# Design review: an antibody Fv against a Streptomyces carminius CARDB domain-containing protein

Target, the CARDB domain-containing protein of Streptomyces carminius (possibly a single domain of it): MWVSVEVTNQGGESASYEIEIRVTGPEGFNATVRATTNVLAPGEQASQAHTAMDMSGAPVPERAEVSIVSVTRAPS

Starting Fv, with heavy (H:) and light (L:) chains each numbered sequentially: VH: QVQLVESGPALVKPTQTLTLTCSFSGFSEIVITVLDSWIRQPPGKALEWLALIPGEEYNSYSSSLKTRLTISKDTSKSQVVLTMTNMDPVDTATYYCARITMTVTESGRPYTLWGRGTLVTVSS VL: QPVLTQPPSASGTPGQRVTISCSGSSSIIGRYDISWYQQVPGTAPKLLIYGNDRRPSGVPDRFSGSKSATSASLAISGLQSEDEADYYCAALDYSPSPREVFGGGTKLTVL

The two are predicted to dock like this:
Amino acid sequence: MWVSVEVTNQGGESASYEIEIRVTGPEGFNATVRATTNVLAPGEQASQAHTAMDMSGAPVPERAEVSIVSVTRAPS
Amino acid sequence: QVQLVESGPALVKPTQTLTLTCSFSGFSEIVITVLDSWIRQPPGKALEWLALIPGEEYNSYSSSLKTRLTISKDTSKSQVVLTMTNMDPVDTATYYCARITMTVTESGRPYTLWGRGTLVTVSS
Amino acid sequence: QPVLTQPPSASGTPGQRVTISCSGSSSIIGRYDISWYQQVPGTAPKLLIYGNDRRPSGVPDRFSGSKSATSASLAISGLQSEDEADYYCAALDYSPSPREVFGGGTKLTVL
Repeated sequence: MWVSVEVTNQGGESASYEIEIRVTGPEGFNATVRATTNVLAPGEQASQAHTAMDMSGAPVPERAEVSIVSVTRAPS
Repeated sequence: QVQLVESGPALVKPTQTLTLTCSFSGFSEIVITVLDSWIRQPPGKALEWLALIPGEEYNSYSSSLKTRLTISKDTSKSQVVLTMTNMDPVDTATYYCARITMTVTESGRPYTLWGRGTLVTVSS
Repeated sequence: QPVLTQPPSASGTPGQRVTISCSGSSSIIGRYDISWYQQVPGTAPKLLIYGNDRRPSGVPDRFSGSKSATSASLAISGLQSEDEADYYCAALDYSPSPREVFGGGTKLTVL
């Protein structure tokens, strides 16, 4: 499953972002996606495309749930 | 508020190339996007899927139209672009962009947001 | 043949319950989530149901979805005149080349 993580720095200072996402599906499909950005100026946007893959190599799920596990914002 | 807005010419002559732009605004700081897509609807007819792009790569196209279509995404401009070559009067339709997405404050299954649509007429 | 098949029309009177079917193969309907869209003439499609049976915020609970292995159904209870619209079922097929699949649409008339 493809997942694009799009980040806009809505803060008043430059920052980098680290986002952890979980994709789950039937029959035990479970994938973790970790997206990191370079330093973004206020108002700047970044996008990263990721393939969500189960560690066992399970096929793309027919029904998927997506949740954000964590967001870490590091001002600089 | 979250918006998808299609822009491009309202009138195109036969054989010309159509370029449509979808602009995204009002999304939250962190957005999870599964894909962006283009769908068209000829007057009085059903919805017809044209193309999708999950990220900046791995584009997919309607099998009947794939030789005429190009989809691209420019995240720095928050835009998705569709190009369709060799336009014909039968291509007259309302063109919609759509996004399957969710935000950082949501969990569960992604859902679809639609643009308002833009009518493209192909006529001499 | 369409991958997802809907009746071309449906009708009911105010207050009635109407169902709209969406049929297809178990390799699509049995495998992937079904969404439903409402399209009032002259407007963009609006999401009514996603994930087979989930309603987004702002959609009344008189709209409901269900799914079996080869069929999905949209039910509208307490039918109102403003429900007169076209209704589409759809799925995202995640095969090696992803594609969106739409039903042919059902025109609902409120008598």

All structures and binding effects described here were predicted by computation, and none was measured in a laboratory.

## 1. H:P110->L

H:P110->L, in CDR-H3, came out ahead of the starting design in the prediction and became the baseline. The proline had only grazed target A64, whereas the leucine packed against target V66, on a strand. H:M102 also gained packing with target I68 and H:F24 with target E6, while H:K73 lost its salt bridge to that glutamate. A longer nonpolar side chain probably covered the hydrophobic surface around target V66 better.

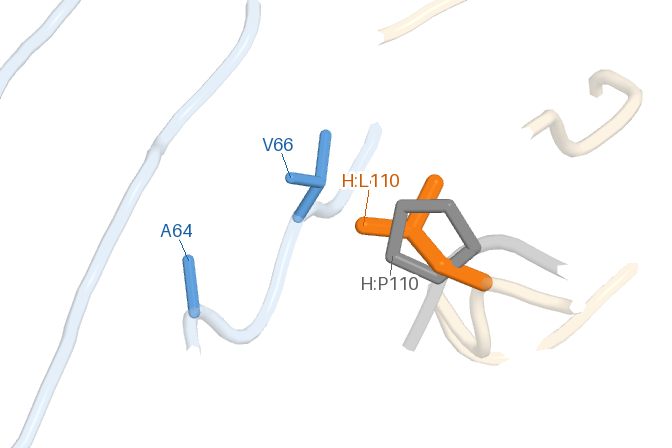
H:P110->L beside target A64 and V66, with the old side chain in gray, the new one in orange and target residues in blue. The close-ups each come from a single predicted structure, whose polar contacts are dashed; only those that persist from model to model count as bonds in the text.

## 2. H:P54->L + L:R31->I

The mutant H:P54->L + L:R31->I finished about level with the baseline and was not kept. In CDR-H2, the proline's packing on target W2 dwindled to a faint touch. In CDR-L1, the arginine's packing and salt bridge with target E62 gave way to an isoleucine that hardly reached it. Elsewhere, L:R54 came near the like charge of target R63, and H:E29 lost its packing on target Q10. These contacts may have contributed little, although the paired edits could have masked each other's effects.

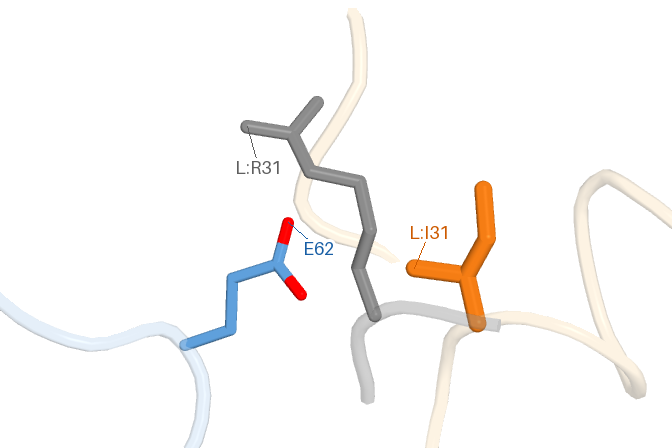
L:R31->I beside target E62.

## 3. H:S28->E + H:V104->S

Together, H:S28->E + H:V104->S came out ahead in the prediction, and both entered the baseline. Position H:28, in CDR-H1, only skimmed target T8 and Q10 with either side chain. In CDR-H3, serine gave up most of the valine's packing on target I68. The backbone of H:F27 gained a hydrogen bond to target Q10, and H:F24 lost its packing on target E6. The contacts did not clearly explain the gain, and neither edit could be credited alone.

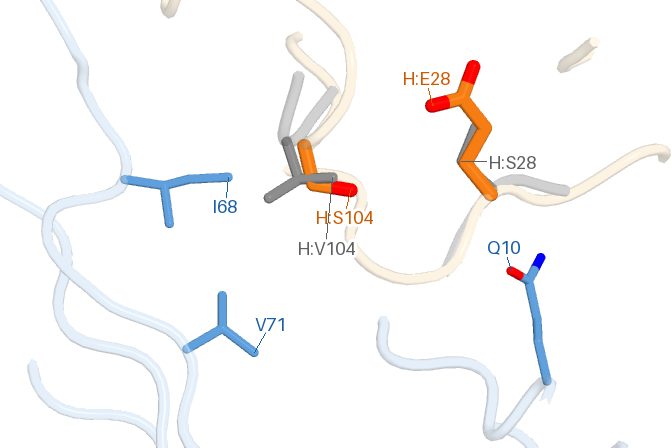
H:S28->E + H:V104->S with target Q10, I68 and V71.

## 4. H:I32->N

H:I32->N fell far behind the baseline in the prediction and was dropped. This CDR-H1 isoleucine had nestled against target V5, I21 and I68, a hydrophobic cluster drawn from several strands. With asparagine, the Fv could not be placed reliably on the target, so there were no new contacts to read. Asparagine is similar in size, but its amide needs hydrogen-bond partners, which those aliphatic side chains cannot offer. That mismatch was the likely cause.

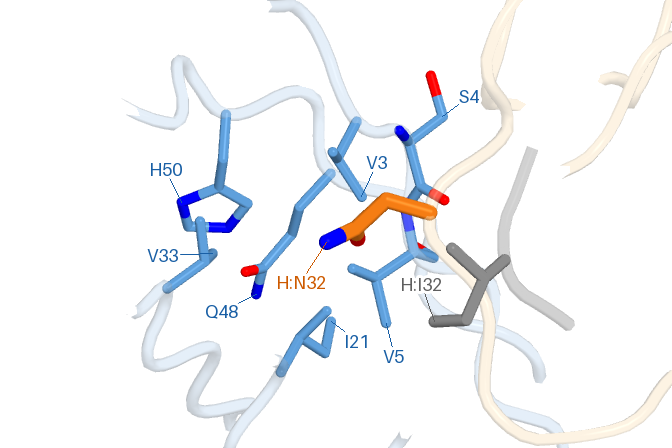
H:I32->N, overlaid on the earlier pose, among target residues including V3, V5, I21 and V33.

## 5. H:Y58->Q

The prediction put H:Y58->Q ahead, making it the new baseline. The CDR-H2 tyrosine had rested against target W2, while the glutamine held no consistent contact. Elsewhere, the H:E28 backbone gained a hydrogen bond to target T8, and framework H:T75 packed on target Q48 and A49. Salt bridges from H:R99 to target E6 and from L:D33 to target R63 were lost, as was the packing of H:F27 on target Q45. Removing the bulky ring may have let the heavy chain settle more favorably.

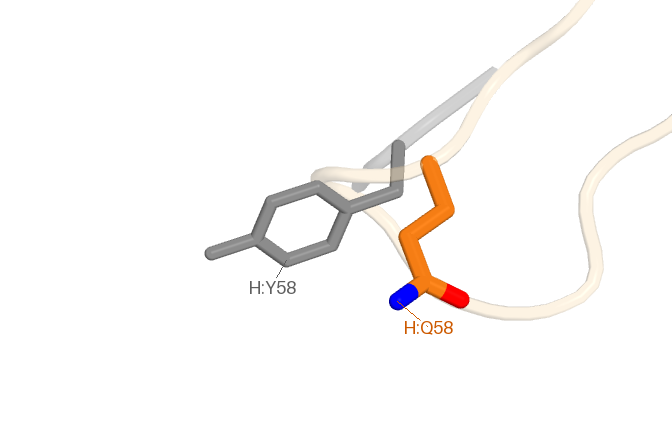
H:Y58->Q, with the earlier binder overlaid on the new pose and no target residue near enough to draw.

## 6. H:E56->D

With H:E56->D, the prediction was essentially unchanged, and the baseline stood. The CDR-H2 glutamate had only brushed target W2, whereas the shorter aspartate packed against it. L:D33 also regained its salt bridge to target R63. The edit preserved the negative charge, and the position seemed to accept either length, with no evident benefit from the added contacts.

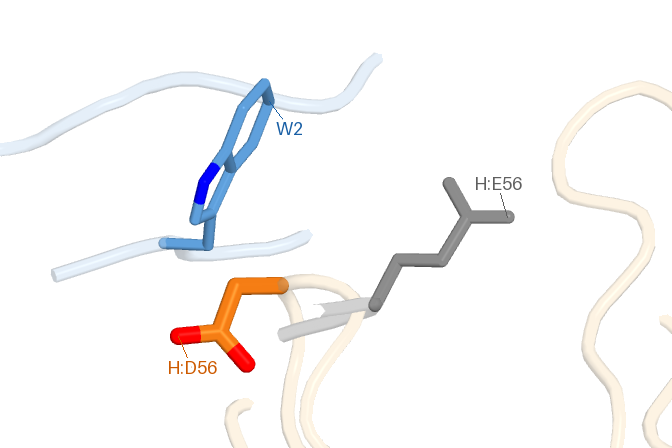
H:E56->D beside target W2.

## 7. L:Y94->N

L:Y94->N, in CDR-L3, came out behind in the prediction and was set aside. The tyrosine had packed on target E62, a loop residue, and hydrogen-bonded to its backbone. Asparagine kept only the packing. H:T75 also lost contact with target Q48, although salt bridges returned between H:R99 and target E6 and between L:D33 and target R63. The small, strongly polar amide may have made a poorer packing surface than the ring, but the contacts did not settle the cause.

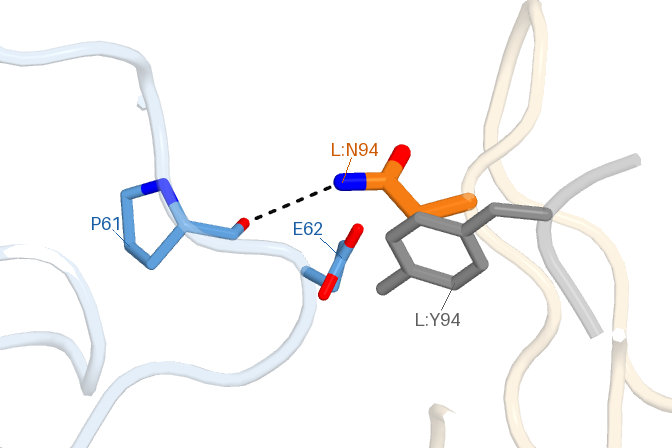
L:Y94->N with target P61 and E62.

## 8. H:E28->P

The mutant H:E28->P trailed the baseline in the prediction, so glutamate stayed. Its backbone had hydrogen-bonded to target T8, while proline made only glancing contact with target T8 and Q10. Packing by H:T75 and L:Y94 was also lost, and gains elsewhere, including a backbone hydrogen bond between H:G108 and target V66, did not compensate. Proline lacks an amide hydrogen and restricts the backbone, and either property could have disturbed this stretch of CDR-H1.

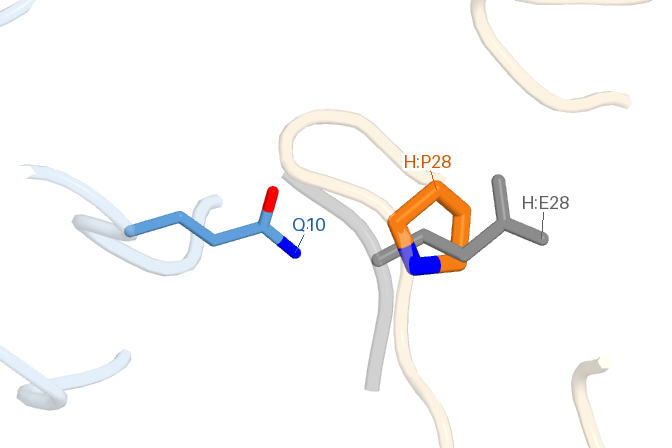
H:E28->P beside target Q10.

## 9. H:G26->D

H:G26->D moved ahead in the prediction and was carried into the baseline. Neither glycine nor aspartate at this CDR-H1 position made lasting contact with the target. Elsewhere, H:F27 packed on target Q45, H:S107 hydrogen-bonded to the backbone of target I68, and L:D33 recovered its salt bridge to target R63. The H:E28 bond to target T8 and the H:T75 packing on target Q48 disappeared. The benefit was presumably indirect, perhaps because replacing a flexible glycine narrowed the shapes the loop could adopt.

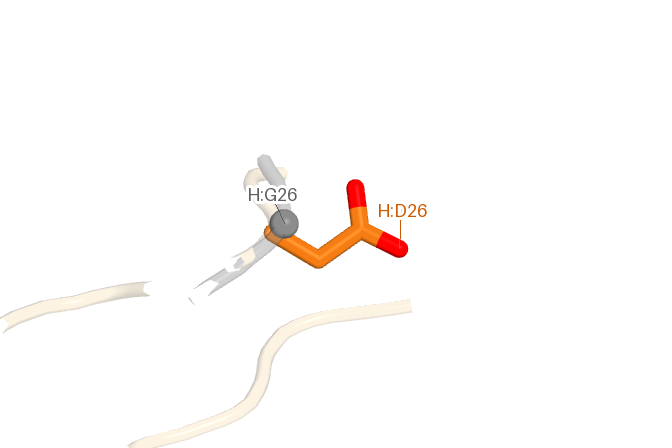
H:G26->D, with no target residue near enough to draw.

## 10. H:E57->Y + H:Y111->K

The pair H:E57->Y + H:Y111->K came out far behind in the prediction and was discarded. Neither position, in CDR-H2 and CDR-H3 respectively, engaged the target steadily before or after. However, H:F24 came off target E6, H:V34 came off target M1, and H:K73 lost its hydrogen bond to target S4. New salt bridges from H:K73 and H:R99 to target E6 did not rescue the mutant. The edits may have changed how the loops were supported, but their separate shares were unknown.

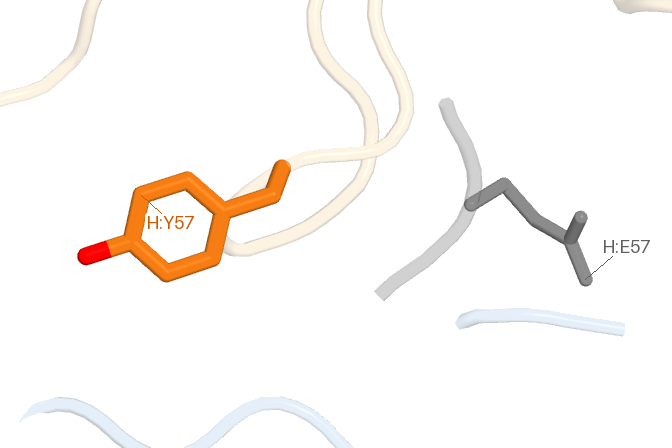
H:E57->Y, with the earlier binder overlaid on the new pose and no target residue within drawing range.

## 11. H:V31->A

H:V31->A left the design far behind in the prediction, and valine was retained. Both residues made the same backbone-to-backbone hydrogen bond with target E6. Around them, the contacts of H:F24, H:V34 and H:K73 were lost as in mutant 10, while H:F27 and H:E29 gained contacts around target T8 and Q10. Beta-branched valine favors an extended strand and offers more packing surface than alanine, so it probably helped hold CDR-H1 in shape along the target's strand.

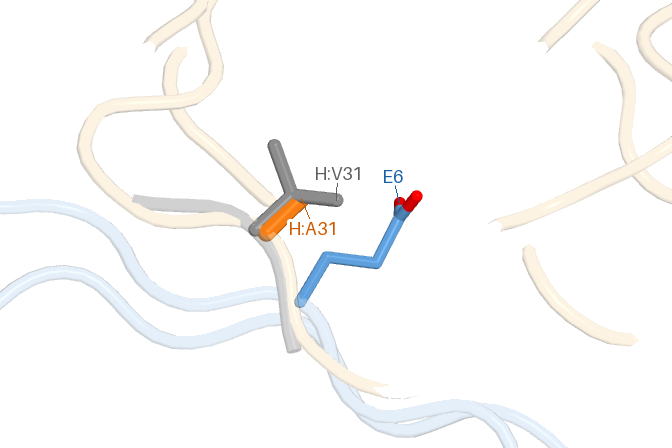
H:V31->A beside target E6.

## 12. H:E28->D

The prediction placed H:E28->D behind the baseline, and it was not adopted. Both acids lay at the fringe of target T8 and Q10. The H:F27 backbone gained a hydrogen bond to target Q10, but H:T75 lost its packing on target A49 and L:Y94 its bond to the backbone of target E62. Negative charge alone was evidently insufficient here. The local contacts gave no explanation, though aspartate and proline both suit an extended backbone less well than glutamate does.

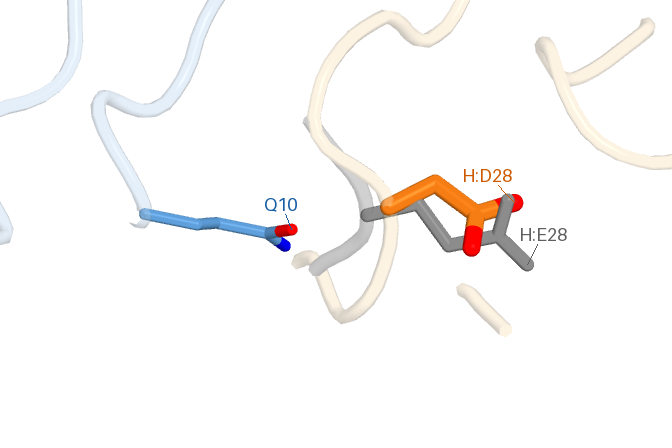
H:E28->D beside target Q10.

## 13. H:E57->Y + H:Q58->D

H:E57->Y + H:Q58->D ended far behind in the prediction, leaving the baseline in place. Neither original CDR-H2 residue had held a steady contact, yet the new tyrosine packed on target W2 and the aspartate hydrogen-bonded to it. H:F27 gained its backbone bond to target Q10, while H:S107 lost its bond to target I68. Both mutants containing H:E57->Y fared very poorly, which cast suspicion on that edit, but it was never tested alone.

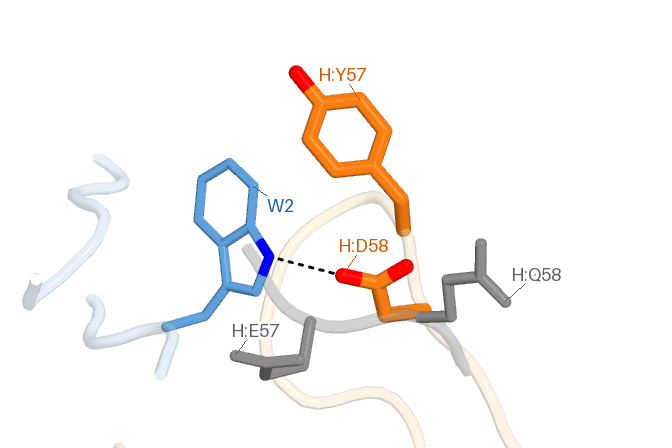
H:E57->Y + H:Q58->D near target W2, with the earlier binder overlaid on the new pose.

## 14. H:T33->D

H:T33->D, in CDR-H1, came out far behind in the prediction and was not kept. Aspartate preserved the threonine's backbone pairing with target S4 and added a side-chain hydrogen bond to that residue's backbone. The pose shifted, however, with the same gains and losses elsewhere as in mutant 11. Losing a beta-branched strand former may have unsettled the loop, and a carboxylate near target V3, V66 and the acidic E6 was probably unfavorable as well.

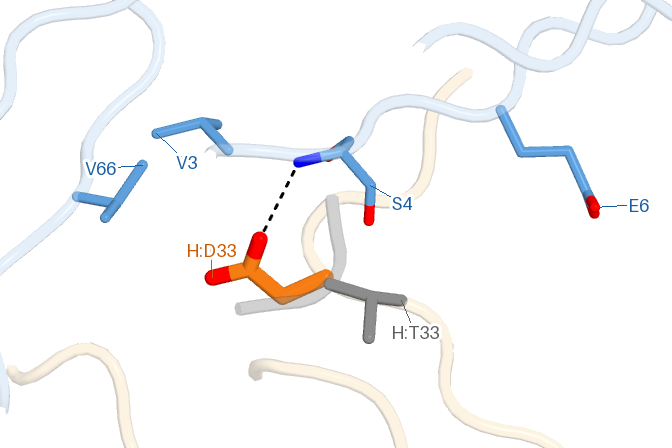
H:T33->D with target V3, S4, E6 and V66.

## 15. L:Y94->T

L:Y94->T roughly tied with the baseline in the prediction, so tyrosine remained. Threonine still packed on target E62 but lacked the hydrogen bond to its backbone, and H:S107 lost its bond to target I68. Asparagine had given up the same bond to target E62 and fallen behind, so that bond was unlikely to be decisive. Threonine's methyl group may have preserved more nonpolar packing, although the two mutants were made on different baselines.

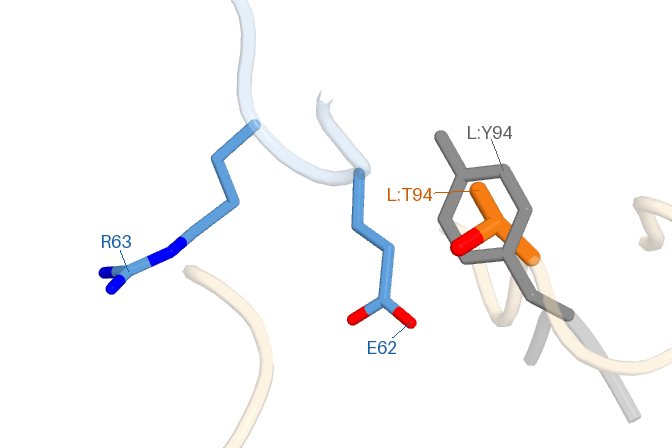
L:Y94->T with target E62 and R63.

## 16. H:E29->D

H:E29->D dropped far behind in the prediction and was discarded. The CDR-H1 glutamate had paired its backbone with that of target T8, while its side chain packed against target Y17 and hydrogen-bonded to it. The aspartate mutant yielded no dependable model of the complex. Because the charge was unchanged, the missing methylene was the likely problem: aspartate may have fallen short of target Y17 or fitted the strand pairing poorly.

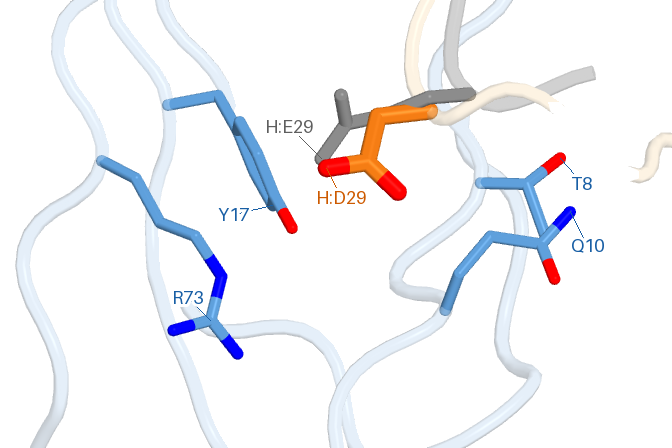
H:E29->D with target T8, Q10, Y17 and R73.

## The final design and what the target wanted

The best design was mutant 9, which came out far ahead of the start in the prediction and had a confidently modelled interface. It carried H:G26->D + H:S28->E + H:Y58->Q + H:V104->S + H:P110->L, with the light chain unchanged.

Final sequence: VH: QVQLVESGPALVKPTQTLTLTCSFSDFEEIVITVLDSWIRQPPGKALEWLALIPGEEQNSYSSSLKTRLTISKDTSKSQVVLTMTNMDPVDTATYYCARITMTSTESGRLYTLWGRGTLVTVSS VL: QPVLTQPPSASGTPGQRVTISCSGSSSIIGRYDISWYQQVPGTAPKLLIYGNDRRPSGVPDRFSGSKSATSASLAISGLQSEDEADYYCAALDYSPSPREVFGGGTKLTVL

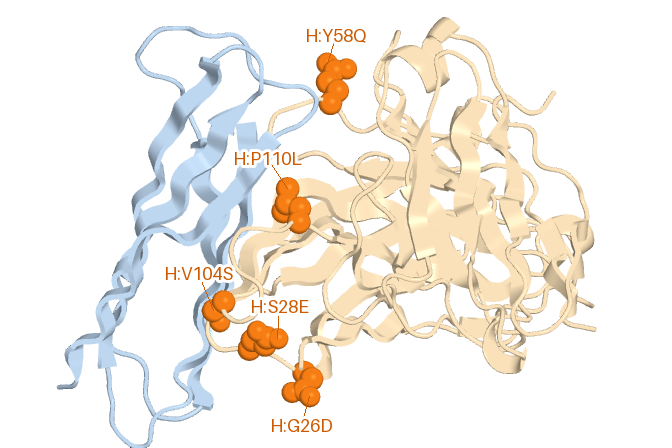
The whole final complex, with the target in pale blue, the binder in pale orange and side chains that differ from the start as orange spheres.

Above all, the predictions favored a CDR-H1 that lay like an extra strand beside the target, with the backbones of H:E29, H:V31 and H:T33 paired to target T8, E6 and S4. They preferred glutamate at H:29 to reach target Y17, beta-branched residues at H:31 and H:33, and a hydrophobic side chain at H:32 against target I21 and I68. Only one substitute was tried at each, but all fell far behind. H:I30 packed on target I19, I68 and V71 and looked similarly important, though it was never edited.

Around that core, the predictions favored leucine at H:110, which joined H:M102 on target V66, along with aspartate at H:26, glutamine over tyrosine at H:58, and glutamate over proline or aspartate at H:28. Contacts with target W2 and E62 were more negotiable: H:56 accepted either acid, and L:94 accepted tyrosine or threonine, though asparagine fell behind.

The predictions argued against shortening the side chains at H:29 and H:31, putting a polar group at H:32 or an acid at H:33, and, less certainly, placing tyrosine at H:57. Extra salt bridges and hydrogen bonds were a poor guide to predicted binding, which appeared to depend more on preserving the shape and hydrophobic fit of CDR-H1.